The target is the arsenical resistance operon trans-acting repressor ArsD from Moorella; the sequence shown may be only one domain of it.

Target sequence: MAKVKVEIYDYPSSGGGCGCGCGGGAAMTTAAIKKQVGELQQQLEEKFAGQAEAVYIDLRAVPRDQVPSELRALTNGPYPAPLVVVDGTPRYAGDIPCEEIIKEVGNILA

The site combines several surfaces. One helix offers Arg64, Ser69, Glu70, Arg72 and Ala73, so charges of both signs sit beside small residues. The loop after it, from Leu74 to Pro80, adds a greasy leucine, polar Asn76 and two prolines. Strand residues Leu83, Pro90, Arg91, Tyr92 and Ala93 form a mostly nonpolar patch edged by charge, and a glycine-rich loop around Gly24 and Gly25 exposes backbone.

The binder is a 73-residue minibinder of three helices.

Starting design: NSPEEREERARRFWEAFQELMRMFAEAKRRGDRRLVEEIRRRLRELEERAEEKLPWLARYMMRKARRLERELN

Here is the predicted structure of the unmutated complex.
């Protein structure tokens, strides 16, 4: 079954590291990302009934050759997580804009 | 437009962005007003060029640059 897949890549940067905020603007925590993915999953099921799905991916657990090429380039400096890939194309970084994602999925399915 | 070309393009924009952000913070710390304005201009140009090929990265860059400006003011 061909589904539109929305992949949300997280790079959990600190298993114990402190985010003292010195780098400006807080990145989404892994907990916040997972929560947002769950909300997105629910909304996609409500609107598209099995034609779309959202998945959480820990970027550290993915073989490099399976990472979208544009995302592989972001290995130096602070990683701009989360990275949102819609139907194989990187679309957003740094947040999960659910309304825009749902709109884009609807356009792909139309 | 090979995967290697897409990766290298993204790397060039990301590296340029990070360098400009470092220079911006240093220029603001030193009070070099002219350099701050020049770097701000170059950041806008970089974001505009990224929008064409890498809109997802341009969106991120714009958000980070705005946040940095707010925090340094």
């Amino acid at each position: 079954m061909a589904k539109v897949k929305v992949e949300i890549y997280d790079y959990p940067s600190s298993g114990g590291g402190c985010g003292c905020g010195c780098g400006g603007g807080a990145a989404m925590t892994t907990a916040a990302i997972k929560k947002q993915v769950g909300e997105l999953q629910q909304q996609l099921e409500e609107k598209f009934a099995g034609q779309a799905e959202a998945v959480y991916i820990d970027l550290r657990a993915v073989p490099r050759d399976q990472v979208p090429s544009e995302l592989r380039a972001l290995t130096n400096g602070p990683y701009p997580a989360p990275l949102v890939v819609v139907d194989g194309t990187p679309r957003y970084a740094g947040d999960i804009p659910c309304e825009e994602i749902i709109k884009e999925v609807g356009n792909i399915l139309a | 437009n090979s995967p290697e070309e897409r990766e290298e393009r993204a790397r060039r924009f990301w590296e340029a962005f990070q360098e400009l952000m470092r220079m911006f913070a240093e220029a603001k710390r030193r009070g070099d007003r002219r350099l701050v304005e020049e770097i701000r201009r170059r950041l806008r140009e970089l974001e505009e060029r990224a929008e064409e090929k890498l809109p997802w990265l341009a969106r991120y860059m714009m958000r980070k640059a705005r946040r940095l400006e707010r925090e340094l003011n």

Helices 1 and 3 face the target. On helix 1, Arg6 and Glu7 meet the charged target helix, Ala10 touches Glu70, and Trp14 reaches the 74–80 loop. On helix 3, Trp56 and Tyr60 cover the strand patch, Arg59 and Arg63 pair with target Asp95, and Arg67 and Glu71 approach the glycine loop.

Every structure and every change in binding described here is computed; nothing has been measured. Each variant carries one swap and is compared with the reference, the best design so far. A variant that scores above the reference replaces it.

Problem: Val36 lies on helix 2 of the binder, without a steady contact to the target. What does V36A, a trim to a smaller side chain, do?

Solution: V36A scores level with the reference, which stays. Neither valine nor alanine holds a steady target contact here, so the interface offers little reason for a change in either direction.

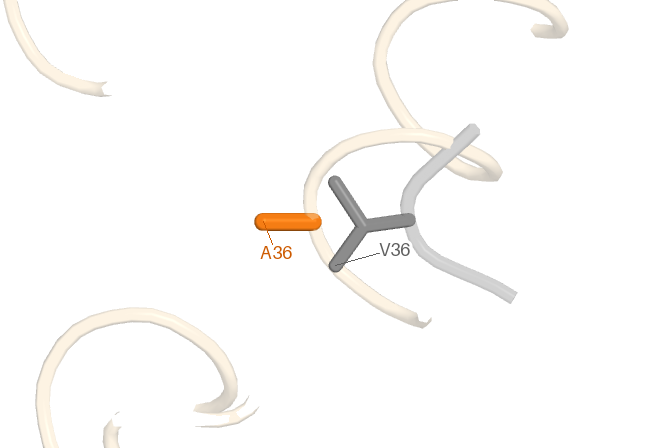
Close-up of V36A, with the old side chain gray and the new one orange; no target residue is close enough to be drawn. Only one of the repeated predictions is pictured each time, with dashes for its possible hydrogen bonds; a bond that most other predictions lack is treated as absent in the text.

Problem: Trp56, on helix 3, packs against target Glu70, Leu74, Leu83, Pro90, Arg91 and Ala93. Can a smaller greasy residue do the job, as in W56I?

Solution: W56I ranks lower than the reference, which is kept. The model no longer places the binder with confidence, so the new contacts can't be read. A likely reason is size: isoleucine is nonpolar too, but lacks the broad aromatic surface that tryptophan spreads over this patch.

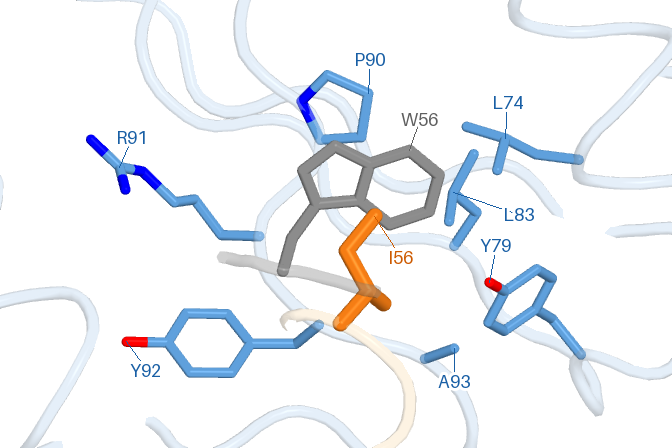
Close-up of W56I beside target residues Leu74, Tyr79, Leu83, Pro90, Arg91, Tyr92 and Ala93.

Problem: Glu15, on helix 1, only grazes target Asn76. E15D keeps the negative charge and shortens the side chain. Does that matter?

Solution: E15D comes out ahead in the prediction and becomes the reference. The contacts don't say why: Asp15 has no steady target contact in this model, and Arg6 even loses its hydrogen bond to Ser69.

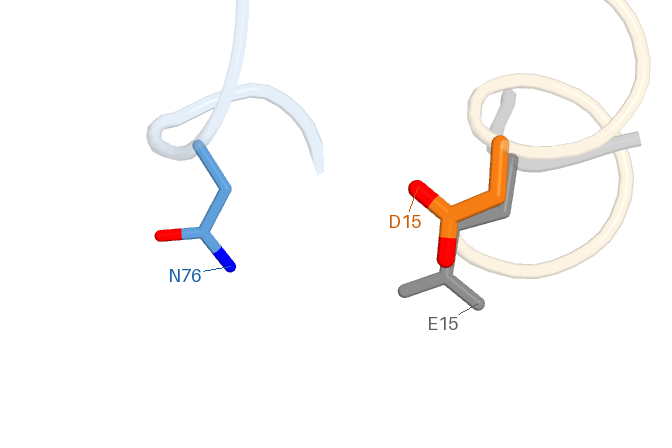
Close-up of E15D beside target residue Asn76.

Problem: Glu71, near the end of helix 3, lightly meets Gly25 in the target's glycine loop. What follows from E71Q, which removes the charge but keeps the length?

Solution: There is no real difference by the score, and the reference stands. Gln71 packs on neighboring Gly24 instead. These glycines carry no side-chain charge, which may be why a neutral residue of similar size serves about as well.

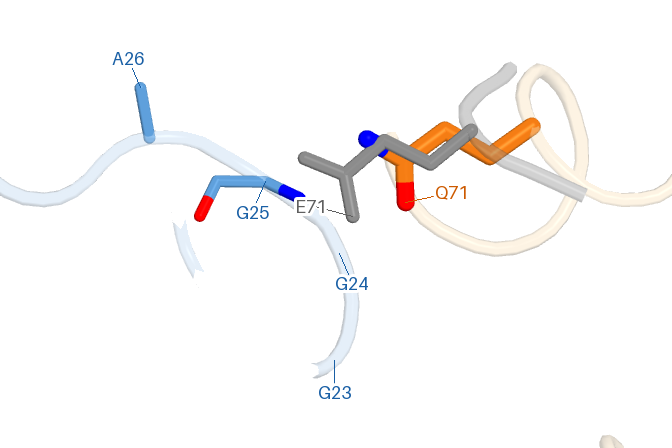
Close-up of E71Q beside target residues Gly23, Gly24, Gly25 and Ala26.

Problem: Ala10, in the middle of helix 1, packs on target Glu70 alone. A10V adds a little nonpolar bulk. Is there room for it?

Solution: A10V is superior by the score and becomes the new reference. Val10 still packs on Glu70 and now also reaches Ala73 and Leu74. The extra bulk probably helps because it meets nonpolar neighbors that alanine was too small to touch.

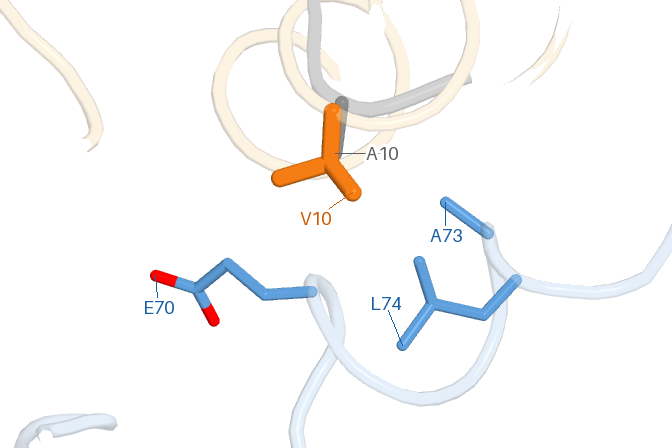
Close-up of A10V beside target residues Glu70, Ala73 and Leu74.

Problem: Back to Trp56, which in the current reference packs on Leu74, Leu83, Pro90, Arg91 and Ala93. Arginine is long as well, but charged. How does W56R fare?

Solution: W56R scores far below the reference, which remains. Confidence in the modelled placement is lost again. Positive charge is probably a poor match for a largely nonpolar patch that already contains the target's own Arg91. With W56I also behind, both replacements lack tryptophan's large aromatic surface.

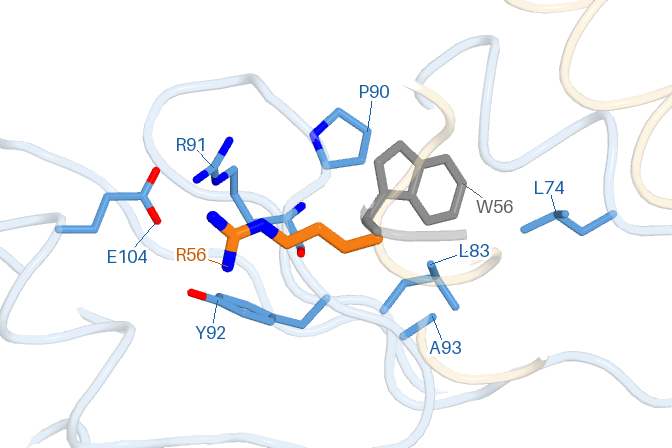
Close-up of W56R, laid onto the earlier design's pose, beside target residues Leu74, Leu83, Pro90, Arg91, Tyr92, Ala93 and Glu104.

Problem: Glu7, early in helix 1, packs on target Ser69 and Ala73 and forms a salt bridge with Arg72. E7N leaves a shorter, neutral side chain. Is polarity enough?

Solution: E7N falls far behind in the prediction, and the reference is unchanged. The model gives no reliable placement for the variant. Asparagine is polar but uncharged, so it can't supply the negative partner that Arg72 had, which is a plausible cause.

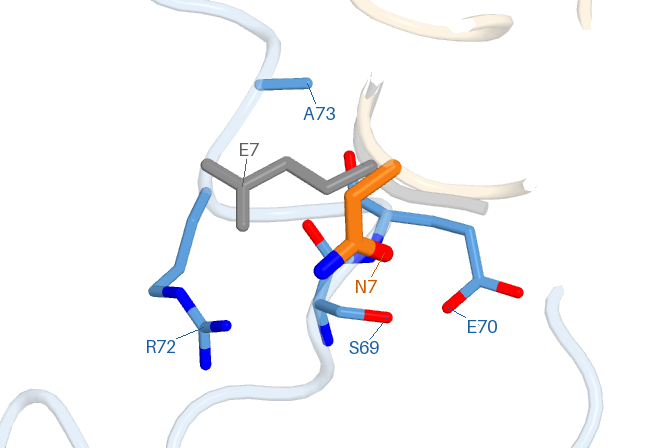
Close-up of E7N, laid onto the earlier design's pose, beside target residues Ser69, Glu70, Arg72 and Ala73.

Problem: Arg6, next door, packs on target Glu70 and forms a salt bridge with it. R6K keeps the positive charge on a different side chain. Does the swap cost anything?

Solution: R6K and the reference are about equal by the score, so the reference stays. Lys6 still packs on Glu70, though the salt bridge is no longer seen, and Trp14 loses its hydrogen bond to the backbone of Asn76. Keeping a positive charge near Glu70 may be what holds the prediction steady.

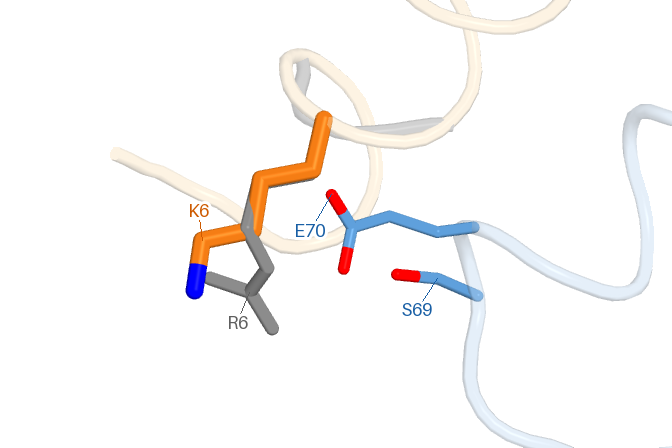
Close-up of R6K beside target residues Ser69 and Glu70.

Problem: Glu7 again, still paired with target Arg72. E7R reverses its charge. What should a positive side chain do here?

Solution: E7R ranks much lower, and the reference holds its place. As with E7N, no dependable placement emerges. Arginine would bring a positive charge toward the positive Arg72, so repulsion is the likely problem.

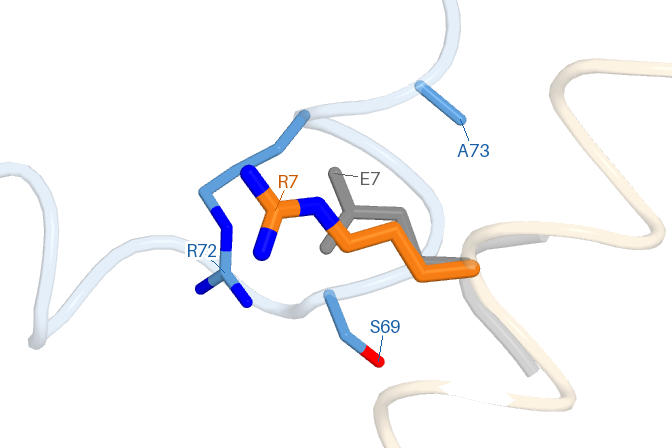
Close-up of E7R, laid onto the earlier design's pose, beside target residues Ser69, Arg72 and Ala73.

Problem: Arg59, on helix 3, packs on target Tyr92 and forms a salt bridge with Asp95. R59W trades charge for aromatic bulk. Is more surface a good exchange?

Solution: R59W is inferior by the score, and the reference is retained. Trp59 gathers more local contacts, packing on Tyr92, Ala93, Asp95 and Pro97 and hydrogen-bonding to Glu100. But the salt bridge goes, and so do contacts on helix 1: the hydrogen bond from Pro3's backbone to Ser69, and Arg6's packing and salt bridge with Glu70. The local gains seemingly don't repay those losses.

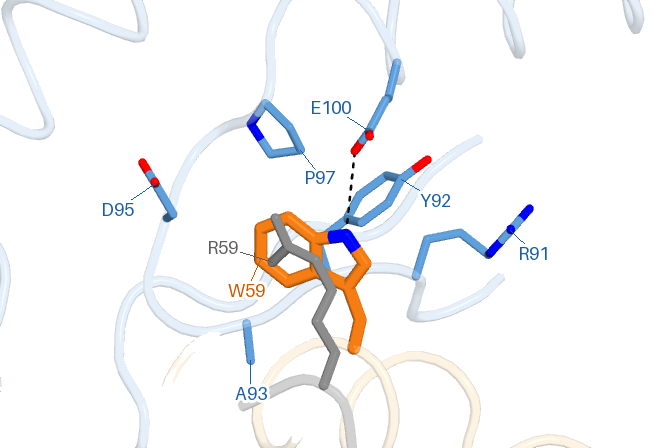
Close-up of R59W beside target residues Arg91, Tyr92, Ala93, Asp95, Pro97 and Glu100.

Problem: Arg63, one turn further along helix 3, packs on target Asp95 and forms a salt bridge with it. R63N removes the charge and much of the length. Does the interface need that bridge?

Solution: R63N finishes level with the reference, which is not replaced. Asn63 has no steady target contact, so the bridge disappears without a clear predicted penalty. It may contribute little to the computed binding.

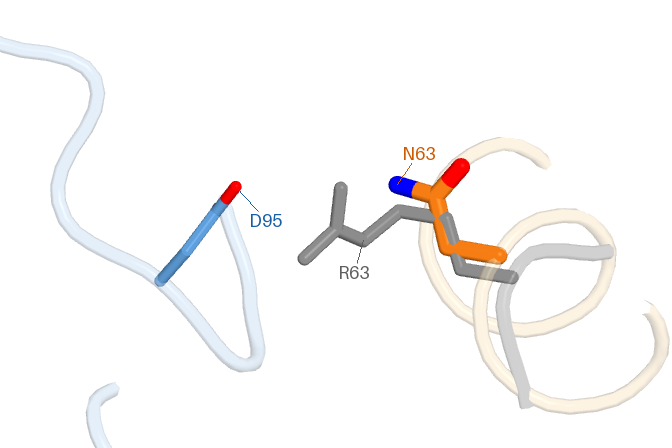
Close-up of R63N beside target residue Asp95.

Problem: Glutamine is nearly the shape of glutamate, without the charge. At Glu7, which packs on target Ser69 and Ala73 and bridges to Arg72, what does E7Q reveal?

Solution: E7Q scores far below the reference, which stays. Gln7 keeps its packing on Ser69 and Ala73 but loses the salt bridge. That points to the negative charge as the likely missing piece, in line with E7N and E7R. Some doubt remains, since Pro3's backbone bond to Ser69 and Trp56's packing on Leu74 vanish too.

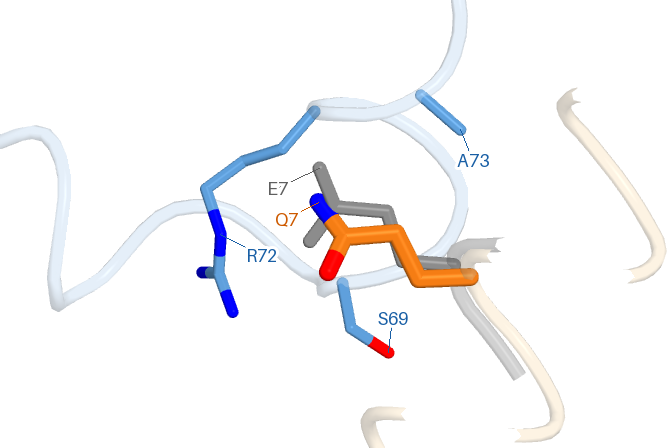
Close-up of E7Q beside target residues Ser69, Arg72 and Ala73.

Problem: Glu51 sits on helix 2, with no steady target contact. E51M replaces a charged side chain with a nonpolar one. Can a residue off the interface matter?

Solution: E51M ranks higher and becomes the reference. Met51 doesn't touch the target steadily either, but contacts shift elsewhere. Glu7 now packs on Arg72 and Arg63 hydrogen-bonds to the backbone of Ala93, while Arg59 loses both Tyr92 and Asp95. This mix of gains and losses doesn't explain the result.

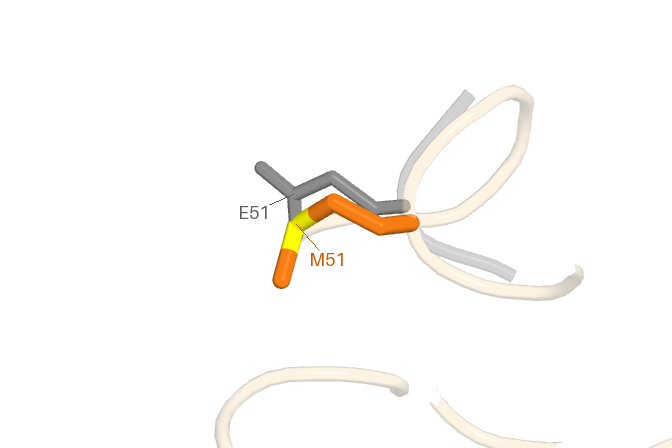
Close-up of E51M; no target residue is close enough to be drawn.

Problem: Lys64, on helix 3, hydrogen-bonds to the backbone of target Gly25. K64T gives a shorter, neutral side chain. Is the lysine needed?

Solution: The score barely separates K64T from the reference, which is kept. Thr64 gives up the hydrogen bond but packs on Gly24 and Gly25. Contact with the small glycines perhaps makes up for the lost bond.

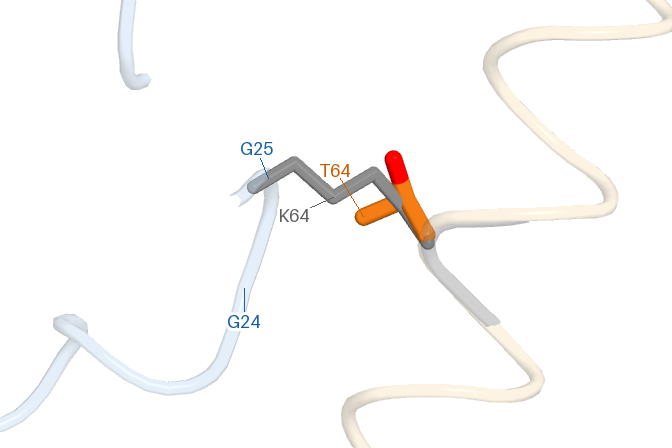
Close-up of K64T beside target residues Gly24 and Gly25.

Problem: Gln18, on helix 1, packs on target Asn76 and Gly77. Nearby, Asp15 now hydrogen-bonds to Asn76. Q18E adds a negative charge at almost the same size. Is it tolerated?

Solution: Q18E drops far behind in the prediction, and the reference stands. Glu18 packs on Pro78 instead, and the contacts around Asn76 come apart: Trp14 loses its packing there and its bond to the backbone, and Asp15 loses its hydrogen bond. The added charge, close to Asp15's, may be what disturbs this corner.

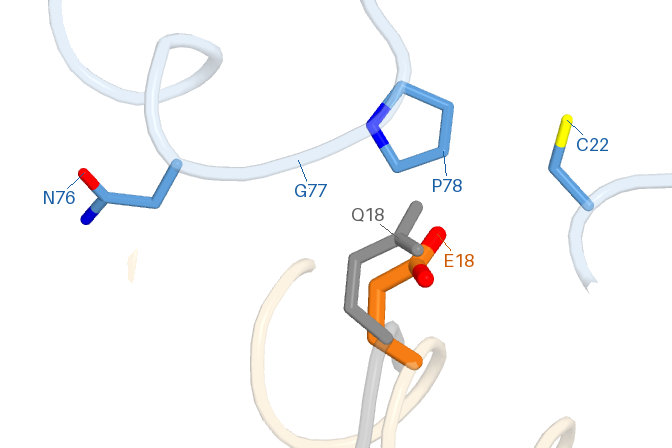
Close-up of Q18E beside target residues Cys22, Asn76, Gly77 and Pro78.

Problem: Gln18 still packs on target Asn76 and Gly77. Q18H brings in a ring instead. Does it fit better?

Solution: Q18H comes out behind, though not as far as Q18E, and the reference remains. His18 keeps Gly77 but not Asn76. Asp15 now packs on Asn76, while Trp14 loses its bond to that residue's backbone. Like glutamate, histidine gives up glutamine's own contact with Asn76, which may be part of the cost.

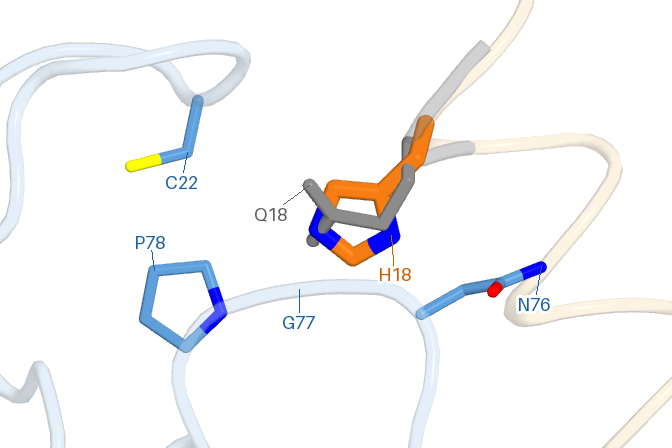
Close-up of Q18H beside target residues Cys22, Asn76, Gly77 and Pro78.

Problem: Leu57, next to Trp56 on helix 3, makes only slight contact with target Leu74. L57Q is a change from greasy to polar. How much can so small a contact matter?

Solution: L57Q is far inferior by the score, and the reference is unchanged. The model can't settle on a credible placement. A polar side chain is probably a poor substitute in nonpolar surroundings, but the slight contact alone doesn't account for so large a drop.

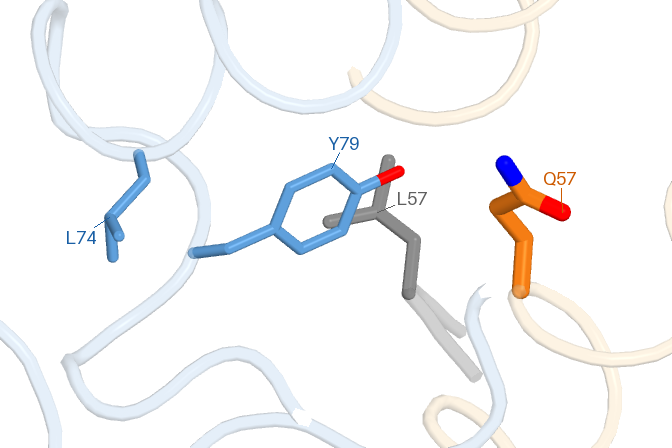
Close-up of L57Q beside target residues Leu74 and Tyr79.

Problem: Arg11, on helix 1, packs on target Ala73 but lies close to Arg64, a like charge. R11M removes the apparent clash. Is that an improvement?

Solution: R11M ranks far lower, so the reference is kept. Met11 only brushes Ala73, and Glu7 loses its packing on Arg72. Relieving like charges doesn't help here; the lost packing may contribute, though it hardly explains the size of the fall.

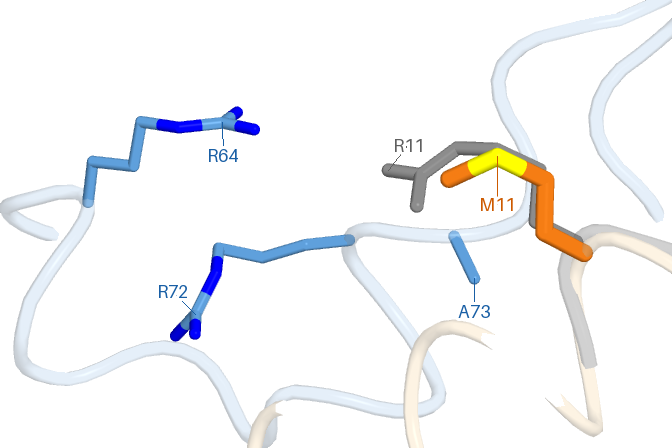
Close-up of R11M beside target residues Arg64, Arg72 and Ala73.

The overall best is therefore the reference carrying E15D+A10V+E51M, which ranks far above the starting design in the prediction.

Final design: NSPEEREERVRRFWDAFQELMRMFAEAKRRGDRRLVEEIRRRLRELEERAMEKLPWLARYMMRKARRLERELN

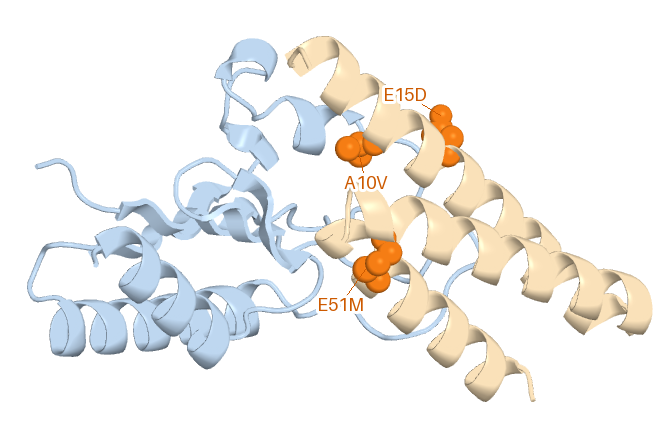
The whole final complex, with the target pale blue, the binder pale orange, and the side chains that differ from the start shown as orange spheres.

What does this target want from a binder? The predictions favor a negative side chain at position 7, facing Arg72: asparagine, glutamine and arginine all fall far behind glutamate. They favor a large aromatic at 56 over the patch from Leu74 to Ala93, where isoleucine loses and arginine loses more. A modest nonpolar residue suits position 10, where valine reaches Ala73 and Leu74.

Near Asn76, the predictions favor neutral glutamine at 18 over histidine and especially glutamate. They also favor aspartate at 15 and methionine at 51, for reasons the contacts leave open. Leucine at 57 and arginine at 11 are best left alone, even though their contacts look modest or unfavorable.

Other positions are more forgiving. Lysine can stand in for arginine at 6, threonine for lysine at 64, and glutamine for glutamate at 71. Asparagine matched arginine at 63, though that was tested before Arg63 bonded to Ala93's backbone. Tryptophan at 59 is better avoided, despite its many contacts. The broader lesson is to keep the matched charge and the aromatic anchor, add nonpolar bulk where it finds nonpolar neighbors, and not to judge a swap by its contact list alone.